The target is a PqqD family protein from Micromonosporaceae.

Target sequence: MTGAAEPVYRVAPAGTAWRRAGDEIVVLDTTSSVYFGLDRSGALLWTRLVDGATSTELVAALTADTPVPAERAVADVRRFLDALLHHGLIQST

Starting nanobody, numbered sequentially along the chain: QVQLQESGGGLVQAGGSLRLSCKASGIILSEFFNTWYRQAPGKERELVALIAPFIRTSTVDSVKGRFTISRDNVQNTVYLEMNNLKPEDTAVYYCNAIITSRGLDYWGQGTQVTVSS

Predicted starting complex, target first:
Amino acid sequence: MTGAAEPVYRVAPAGTAWRRAGDEIVVLDTTSSVYFGLDRSGALLWTRLVDGATSTELVAALTADTPVPAERAVADVRRFLDALLHHGLIQST
Amino acid sequence: QVQLQESGGGLVQAGGSLRLSCKASGIILSEFFNTWYRQAPGKERELVALIAPFIRTSTVDSVKGRFTISRDNVQNTVYLEMNNLKPEDTAVYYCNAIITSRGLDYWGQGTQVTVSS
């Protein structure tokens, strides 16, 4: 029996290819042939998403790496996840 | 009442440039991730550009290097700068603002871009 829990986000197992390019990552949606370039912060978060992560864990990873206000980090992570979800690059459980 | 209103479309010669605008009311665009799509007659709608944190670029190959998305938060407006236009860029261009986690997905009515040879 599961109670209410924070969603876990994970890179979609099908239709997504990616590779590291320096401290950045390039993601390909293989169904649409659209490329998504992830900057250094995006690549950091993507690496966590490969193994599965909650929004809270992603915010913690971002703020540990980059000195930004917590409210900014929460908002930016939300918008990042929204974009990845919309394009089918990640999924939630 | 949420509205997204595209403007700046029209007829332009091949090699020319256009700047599309998408002005929003009823929402604050910077709270959303913002996208431009286009749809040519008989074709599926395709992503042209998006703006979101930590994502440097997102384009289809056919427009790579020619189109640039930007946002003016004071004017609550998203732009698409289109350079070196080609006849195959002829389409209706749509502005889109999304918060996926909240099920919010707003579309403009579109603006026609026609590129003549």

All structures here are computed, and every change in binding is a prediction rather than a measurement.

The first variant, Ile55Tyr in the nanobody's CDR2, is predicted to bind far more weakly than the starting design. Ile55 rests against target Phe80, whereas with tyrosine the complex cannot be modelled reliably. The larger, hydroxyl-bearing ring may not fit a space that suits a compact hydrocarbon. The starting design remains the incumbent, the best so far.

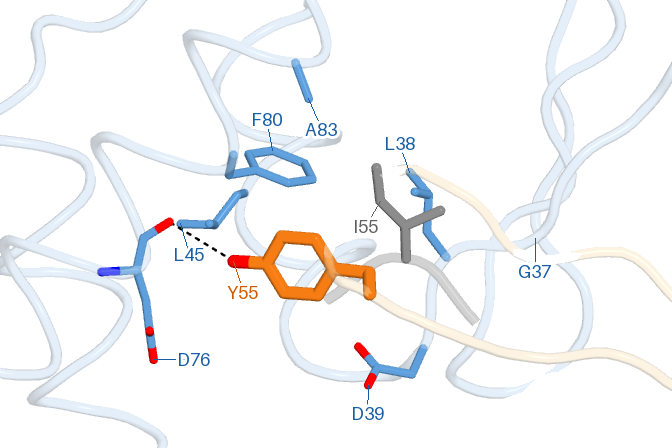
Ile55Tyr near target Leu38 and Phe80, with the old side chain gray, the new one orange and target residues blue. Only one of the repeated predictions is pictured each time, with dashes for its possible hydrogen bonds; the text follows the consensus of the predictions, so the two can differ.

Arg56Lys/Thr57Asn/Ser58Gly, also in CDR2, ranks higher and becomes the incumbent. Lys56 preserves arginine's salt bridge to target Glu24 and lies against Glu24 and Asp39, an acidic patch suited to a positive charge. Positions 56 and 57 keep their backbone hydrogen bonds with target Gly37, and Asn57 adds a side-chain bond to that backbone. Gly58 gives up most of serine's contact with target Phe36.

Elsewhere, binder Ile55 reaches target Leu38, binder Asp61 meets target Tyr35, and binder Arg102 no longer sits near the like charge of target Arg78. A closer fit along the target's strand may explain the gain, though no single mutation can be credited.

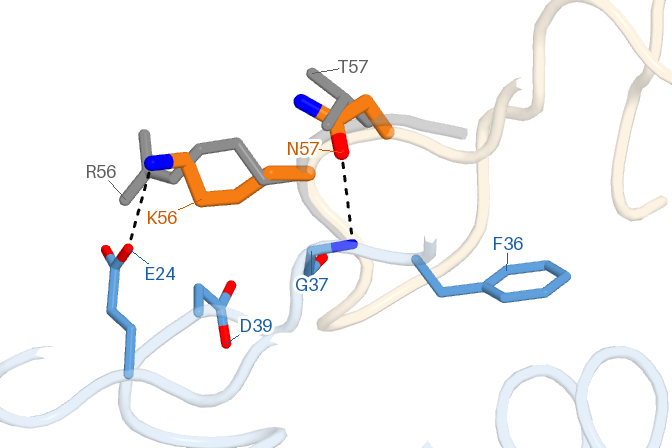
Arg56Lys and Thr57Asn beside target Glu24, Gly37 and Asp39.

Glu31Pro/Phe54Ile ranks far below the incumbent, with no dependable placement on the target. Glu31 in CDR1 only grazes target Arg79. Phe54 in CDR2, however, nestles among target Ser41, Gly42, Leu45, Leu62, Asp76, Val77 and Phe80, while its backbone bonds to Asp39. Isoleucine probably fills that pocket poorly, although proline could also distort CDR1.

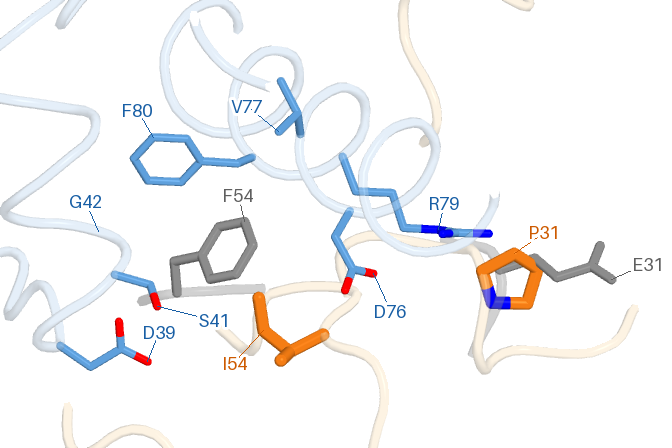
Phe54Ile and Glu31Pro, laid onto the incumbent's pose, near target Gly42, Arg79 and Phe80.

With Leu50Tyr in CDR2, predicted binding is much weaker. Tyrosine keeps leucine's contact with target Phe36 and adds a hydrogen bond to the backbone of target Tyr35. But binder Asn57 loses its bonds to target Gly37, and binder Phe33 leaves target Asp82. The bulkier ring seems to gain its new bond at the cost of the neighboring strand pairing.

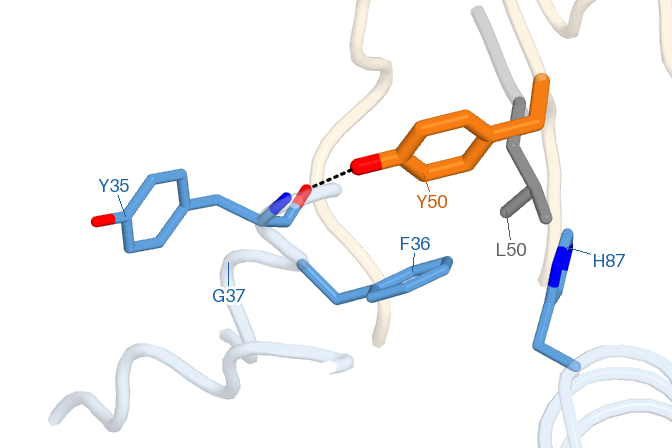
Leu50Tyr beside target Tyr35, Phe36 and Gly37.

Lys56Met/Thr100Arg ranks much lower, and its binding mode is uncertain. Methionine resembles lysine in length but has no charge to pair with target Glu24. In CDR3, arginine replaces a small threonine lying against target Asp82, and despite the complementary charge it may be too large. Either mutation could be responsible.

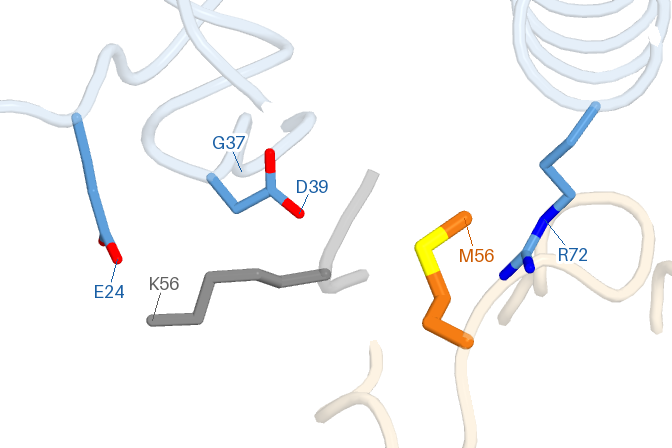
Lys56Met, laid onto the incumbent's pose, near target Glu24 and Asp39.

Ile98Leu in CDR3 is predicted to bind far more weakly. Both isomers touch target His86, and binder Leu50 even gains contact with target His87. The losses lie elsewhere: binder Ile55 leaves target Leu38, Asn57 loses its side-chain bond to target Gly37, and Ser101 loses its backbone bond to target Asp82. Moving the side-chain branch may shift how the nanobody sits, but the local contact does not explain so large a drop.

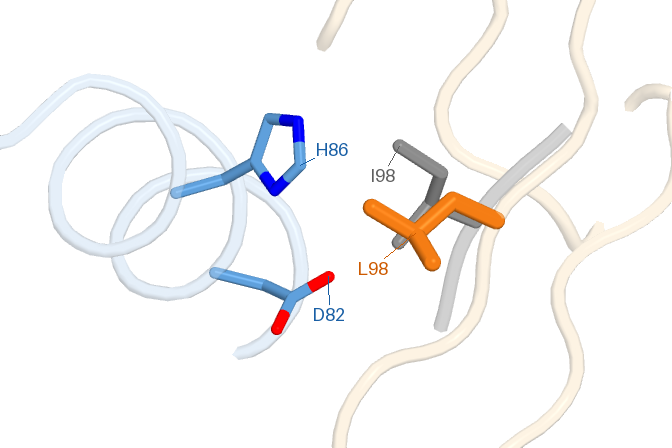
Ile98Leu near target Asp82 and His86.

Phe54Lys/Ile55Thr/Thr100Asn falls far below the incumbent and yields no trustworthy complex. Lysine puts a charge where the phenyl ring occupies a largely nonpolar pocket, and threonine offers less hydrocarbon to target Leu38 and Phe80. These are plausible causes, though asparagine's effect beside target Asp82 cannot be separated from them.

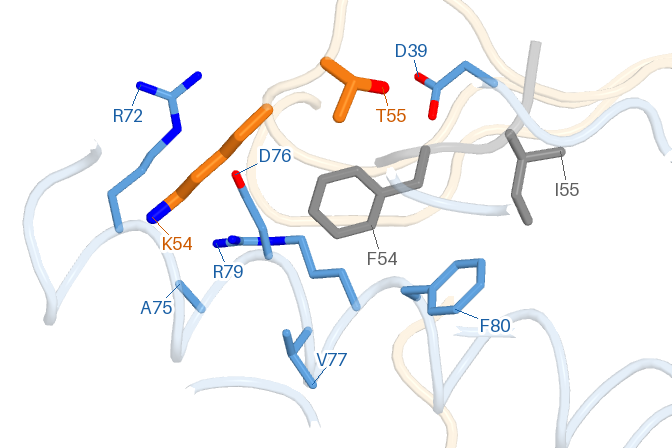
Phe54Lys and Ile55Thr, laid onto the incumbent's pose, near target Asp39, Asp76 and Phe80.

Asp105Asn in CDR3 is predicted to bind more tightly and is carried forward. Aspartate makes no steady contact with the target, and asparagine only brushes target His86, so the contacts offer little explanation. Removing a negative charge might ease the approach to a surface that includes target Asp82.

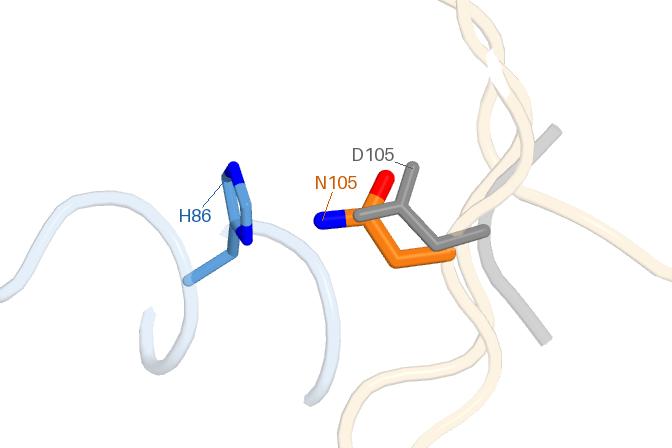
Asp105Asn near target His86.

Phe33Gln in CDR1 ranks higher and gives a new incumbent. Phenylalanine spreads across target Asp82, Ala83, His86 and His87, while glutamine concentrates on His87, touching it and forming a hydrogen bond. The framework adjusts too: binder Tyr37 loses its bond to His87, Leu47 leaves target Phe36 and His87, and Val60 meets target Val34. Binder Leu50 now reaches His87 as well. A polar partner appears to suit this histidine better than a broad nonpolar ring does.

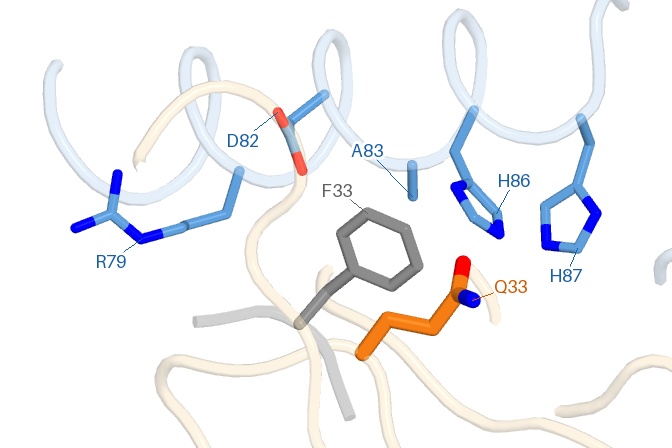
Phe33Gln beside target Asp82, Ala83, His86 and His87.

For Leu50Asp/Phe54Leu, the prediction is much weaker binding. Asp50 hydrogen-bonds to target His87 but abandons Phe36. Leu54 still touches target Asp76 and Phe80, yet loses Ser41, Gly42, Leu45 and Leu62, along with the backbone bond to Asp39. The new polar contact probably cannot repay so much lost packing.

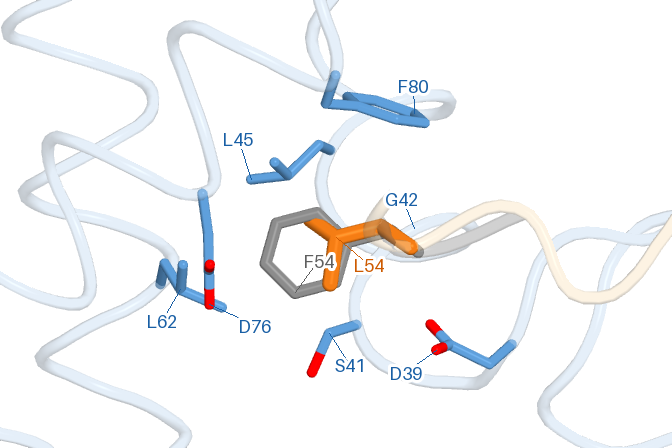
Phe54Leu among target Gly42, Leu45, Leu62, Asp76 and Phe80.

Ile55Thr/Ile98Thr ranks far lower, and the prediction settles on no clear arrangement. In the incumbent, Ile55 lies against target Phe36, Leu38 and Phe80, while Ile98 has only marginal contact with target His86. Threonine keeps the branched shape but is smaller and polar, a likely mismatch for the hydrophobic patch at 55. Position 98 may contribute too, given its earlier sensitivity to leucine.

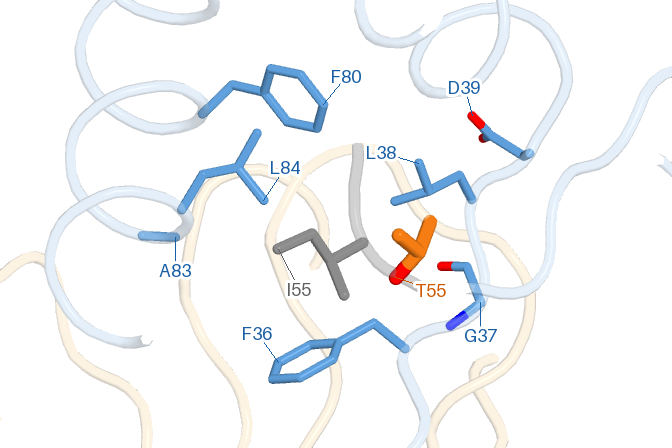
Ile55Thr near target Phe36, Leu38 and Phe80.

Leu50Ser/Phe54Tyr is also predicted to bind much more weakly. Tyr54 retains phenylalanine's pocket contacts and the backbone bond to target Asp39, and adds target Val77. Ser50 scarcely reaches target Phe36 and His87, both of which leucine covers. The visible loss is therefore at 50, but burying tyrosine's hydroxyl could carry a cost that contacts alone do not reveal.

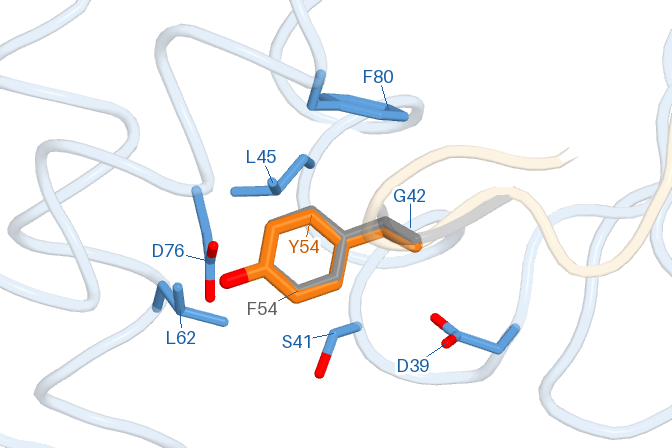
Phe54Tyr among target Asp39, Gly42, Leu45, Leu62 and Phe80.

Gln33Phe/Lys56Arg/Gly58Ser, which restores three starting residues, ranks far below the incumbent. Phe33 touches target Ala83, His86 and His87 but cannot make glutamine's hydrogen bond. Arg56 keeps the salt bridge to target Glu24 with less packing, and Ser58 makes no lasting contact. Some original hydrogen bonds return, including those from the CDR1 backbone to target Arg78 and Arg79, but binder Thr59 loses its backbone pairing with target Tyr35. The result suggests that the His87 bond and the strand pairing are worth more than the recovered contacts.

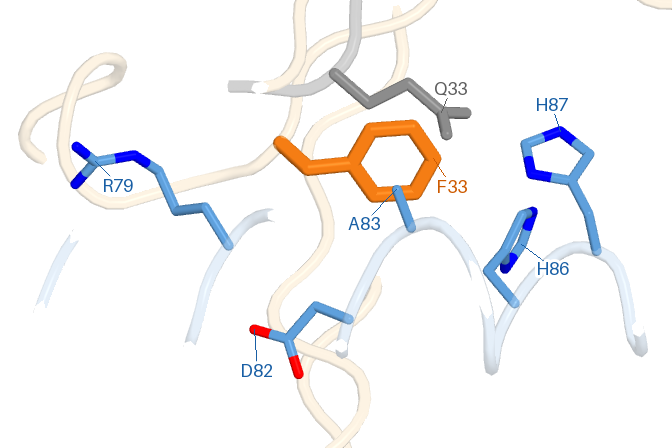
Gln33Phe beside target Ala83, His86 and His87.

Tighter binding is predicted for Pro53Val/Thr100Ser, which takes over as the incumbent. In CDR2, proline touches target Arg79, while valine reaches Asp76 as well, and neighboring binder Phe54 gains packing against target Asp39. Ser100 keeps the backbone bond to target Asp82 but drops threonine's bond to His86. Releasing proline's backbone constraint may let the loop settle better, though neither mutation is tested alone.

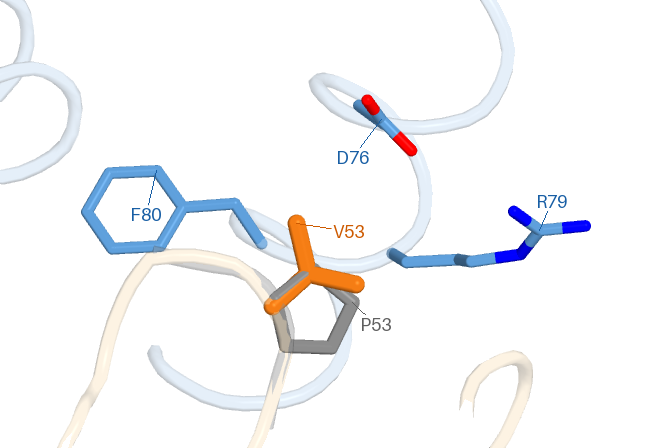
Pro53Val beside target Asp76, Arg79 and Phe80.

Phe54Leu/Ser101Lys ranks much lower, with no credible docked structure. Leucine again removes the aromatic ring from the pocket. In CDR3, Ser101 bonds to target Asp82 through both backbone and hydroxyl, a short-range arrangement that a long lysine may not reproduce despite its favorable charge.

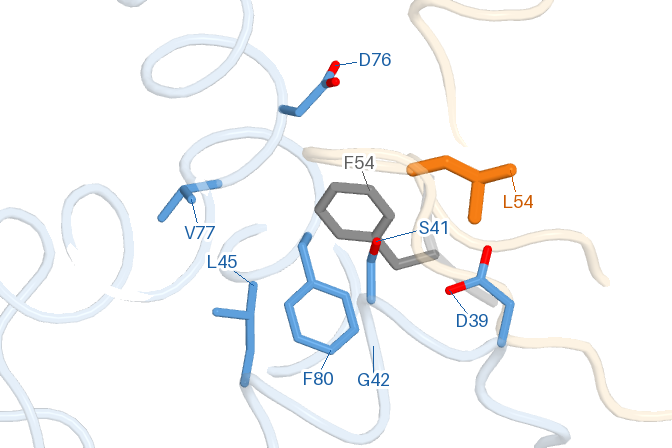
Phe54Leu, laid onto the incumbent's pose, near target Gly42, Leu45 and Phe80.

Gln33Glu/Gly58Ala/Ser100Lys ranks about level with the incumbent, which stays. Glu33 hydrogen-bonds to target His86 and His87, and Ala58 meets target Phe36. Lys100 keeps the backbone bond to target Asp82 while leaning on His86. Meanwhile, binder Leu50 and Ile55 both lose target Phe36, and Ile55 also loses Leu38, so the gains and losses may cancel.

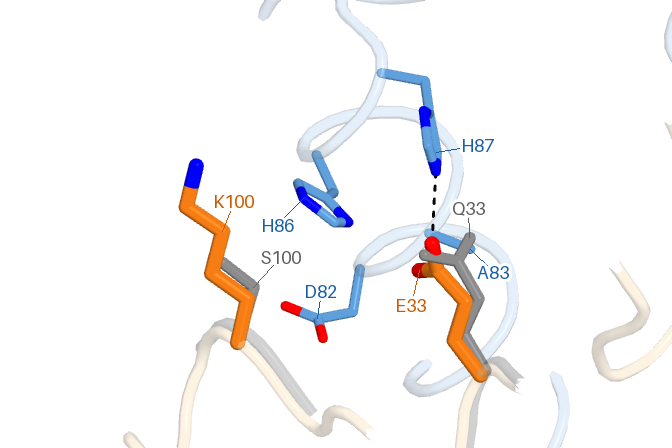
Gln33Glu and Ser100Lys near target Asp82, His86 and His87.

The best design overall carries Phe33Gln/Pro53Val/Arg56Lys/Thr57Asn/Ser58Gly/Thr100Ser/Asp105Asn. It is predicted to bind far more tightly than the starting nanobody, with a confidently modelled interface.

Final sequence: QVQLQESGGGLVQAGGSLRLSCKASGIILSEFQNTWYRQAPGKERELVALIAVFIKNGTVDSVKGRFTISRDNVQNTVYLEMNNLKPEDTAVYYCNAIISSRGLNYWGQGTQVTVSS

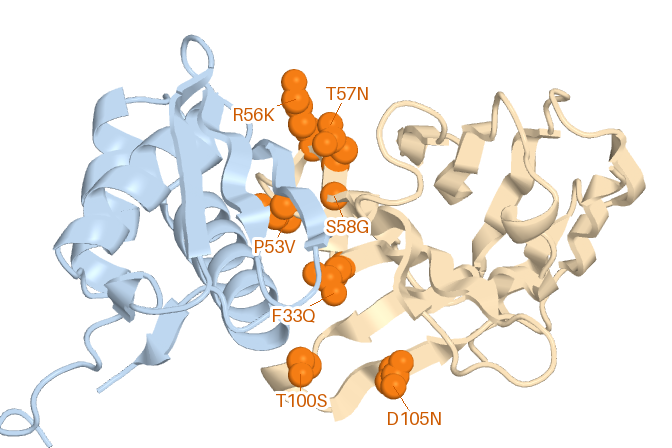
The final complex, with the target pale blue, the binder pale orange and side chains that differ from the start as orange spheres.

Against this target, the predictions favor a hydrophobic core supplied by CDR2. Binder Phe54 fills the pocket lined by target Gly42, Leu45, Leu62 and Phe80, Ile55 covers target Phe36, Leu38 and Phe80, and Leu50 spans target Phe36 and His87. Every variant that alters these positions ranks far lower, although Phe54 is only ever changed alongside other mutations. Beside this core, the backbone of binder residues 56, 57, 59 and 61 pairs with target Gly37, Tyr35 and Ser33. The favored combination is lysine at 56 facing target Glu24, asparagine at 57 and glycine at 58, with valine at 53.

Along the target's helix, the predictions favor a hydrogen-bonding side chain at binder position 33 for His87, and serines at 100 and 101 for Asp82, though 100 can accept lysine in one combination. They also favor isoleucine at 98 and neutral asparagine at 105. The changes to avoid are tyrosine at 50 or 55, smaller or polar replacements in the core and, less certainly, loss of the charge at 56. An added hydrogen bond is unlikely to help if it disturbs the core packing or the strand pairing.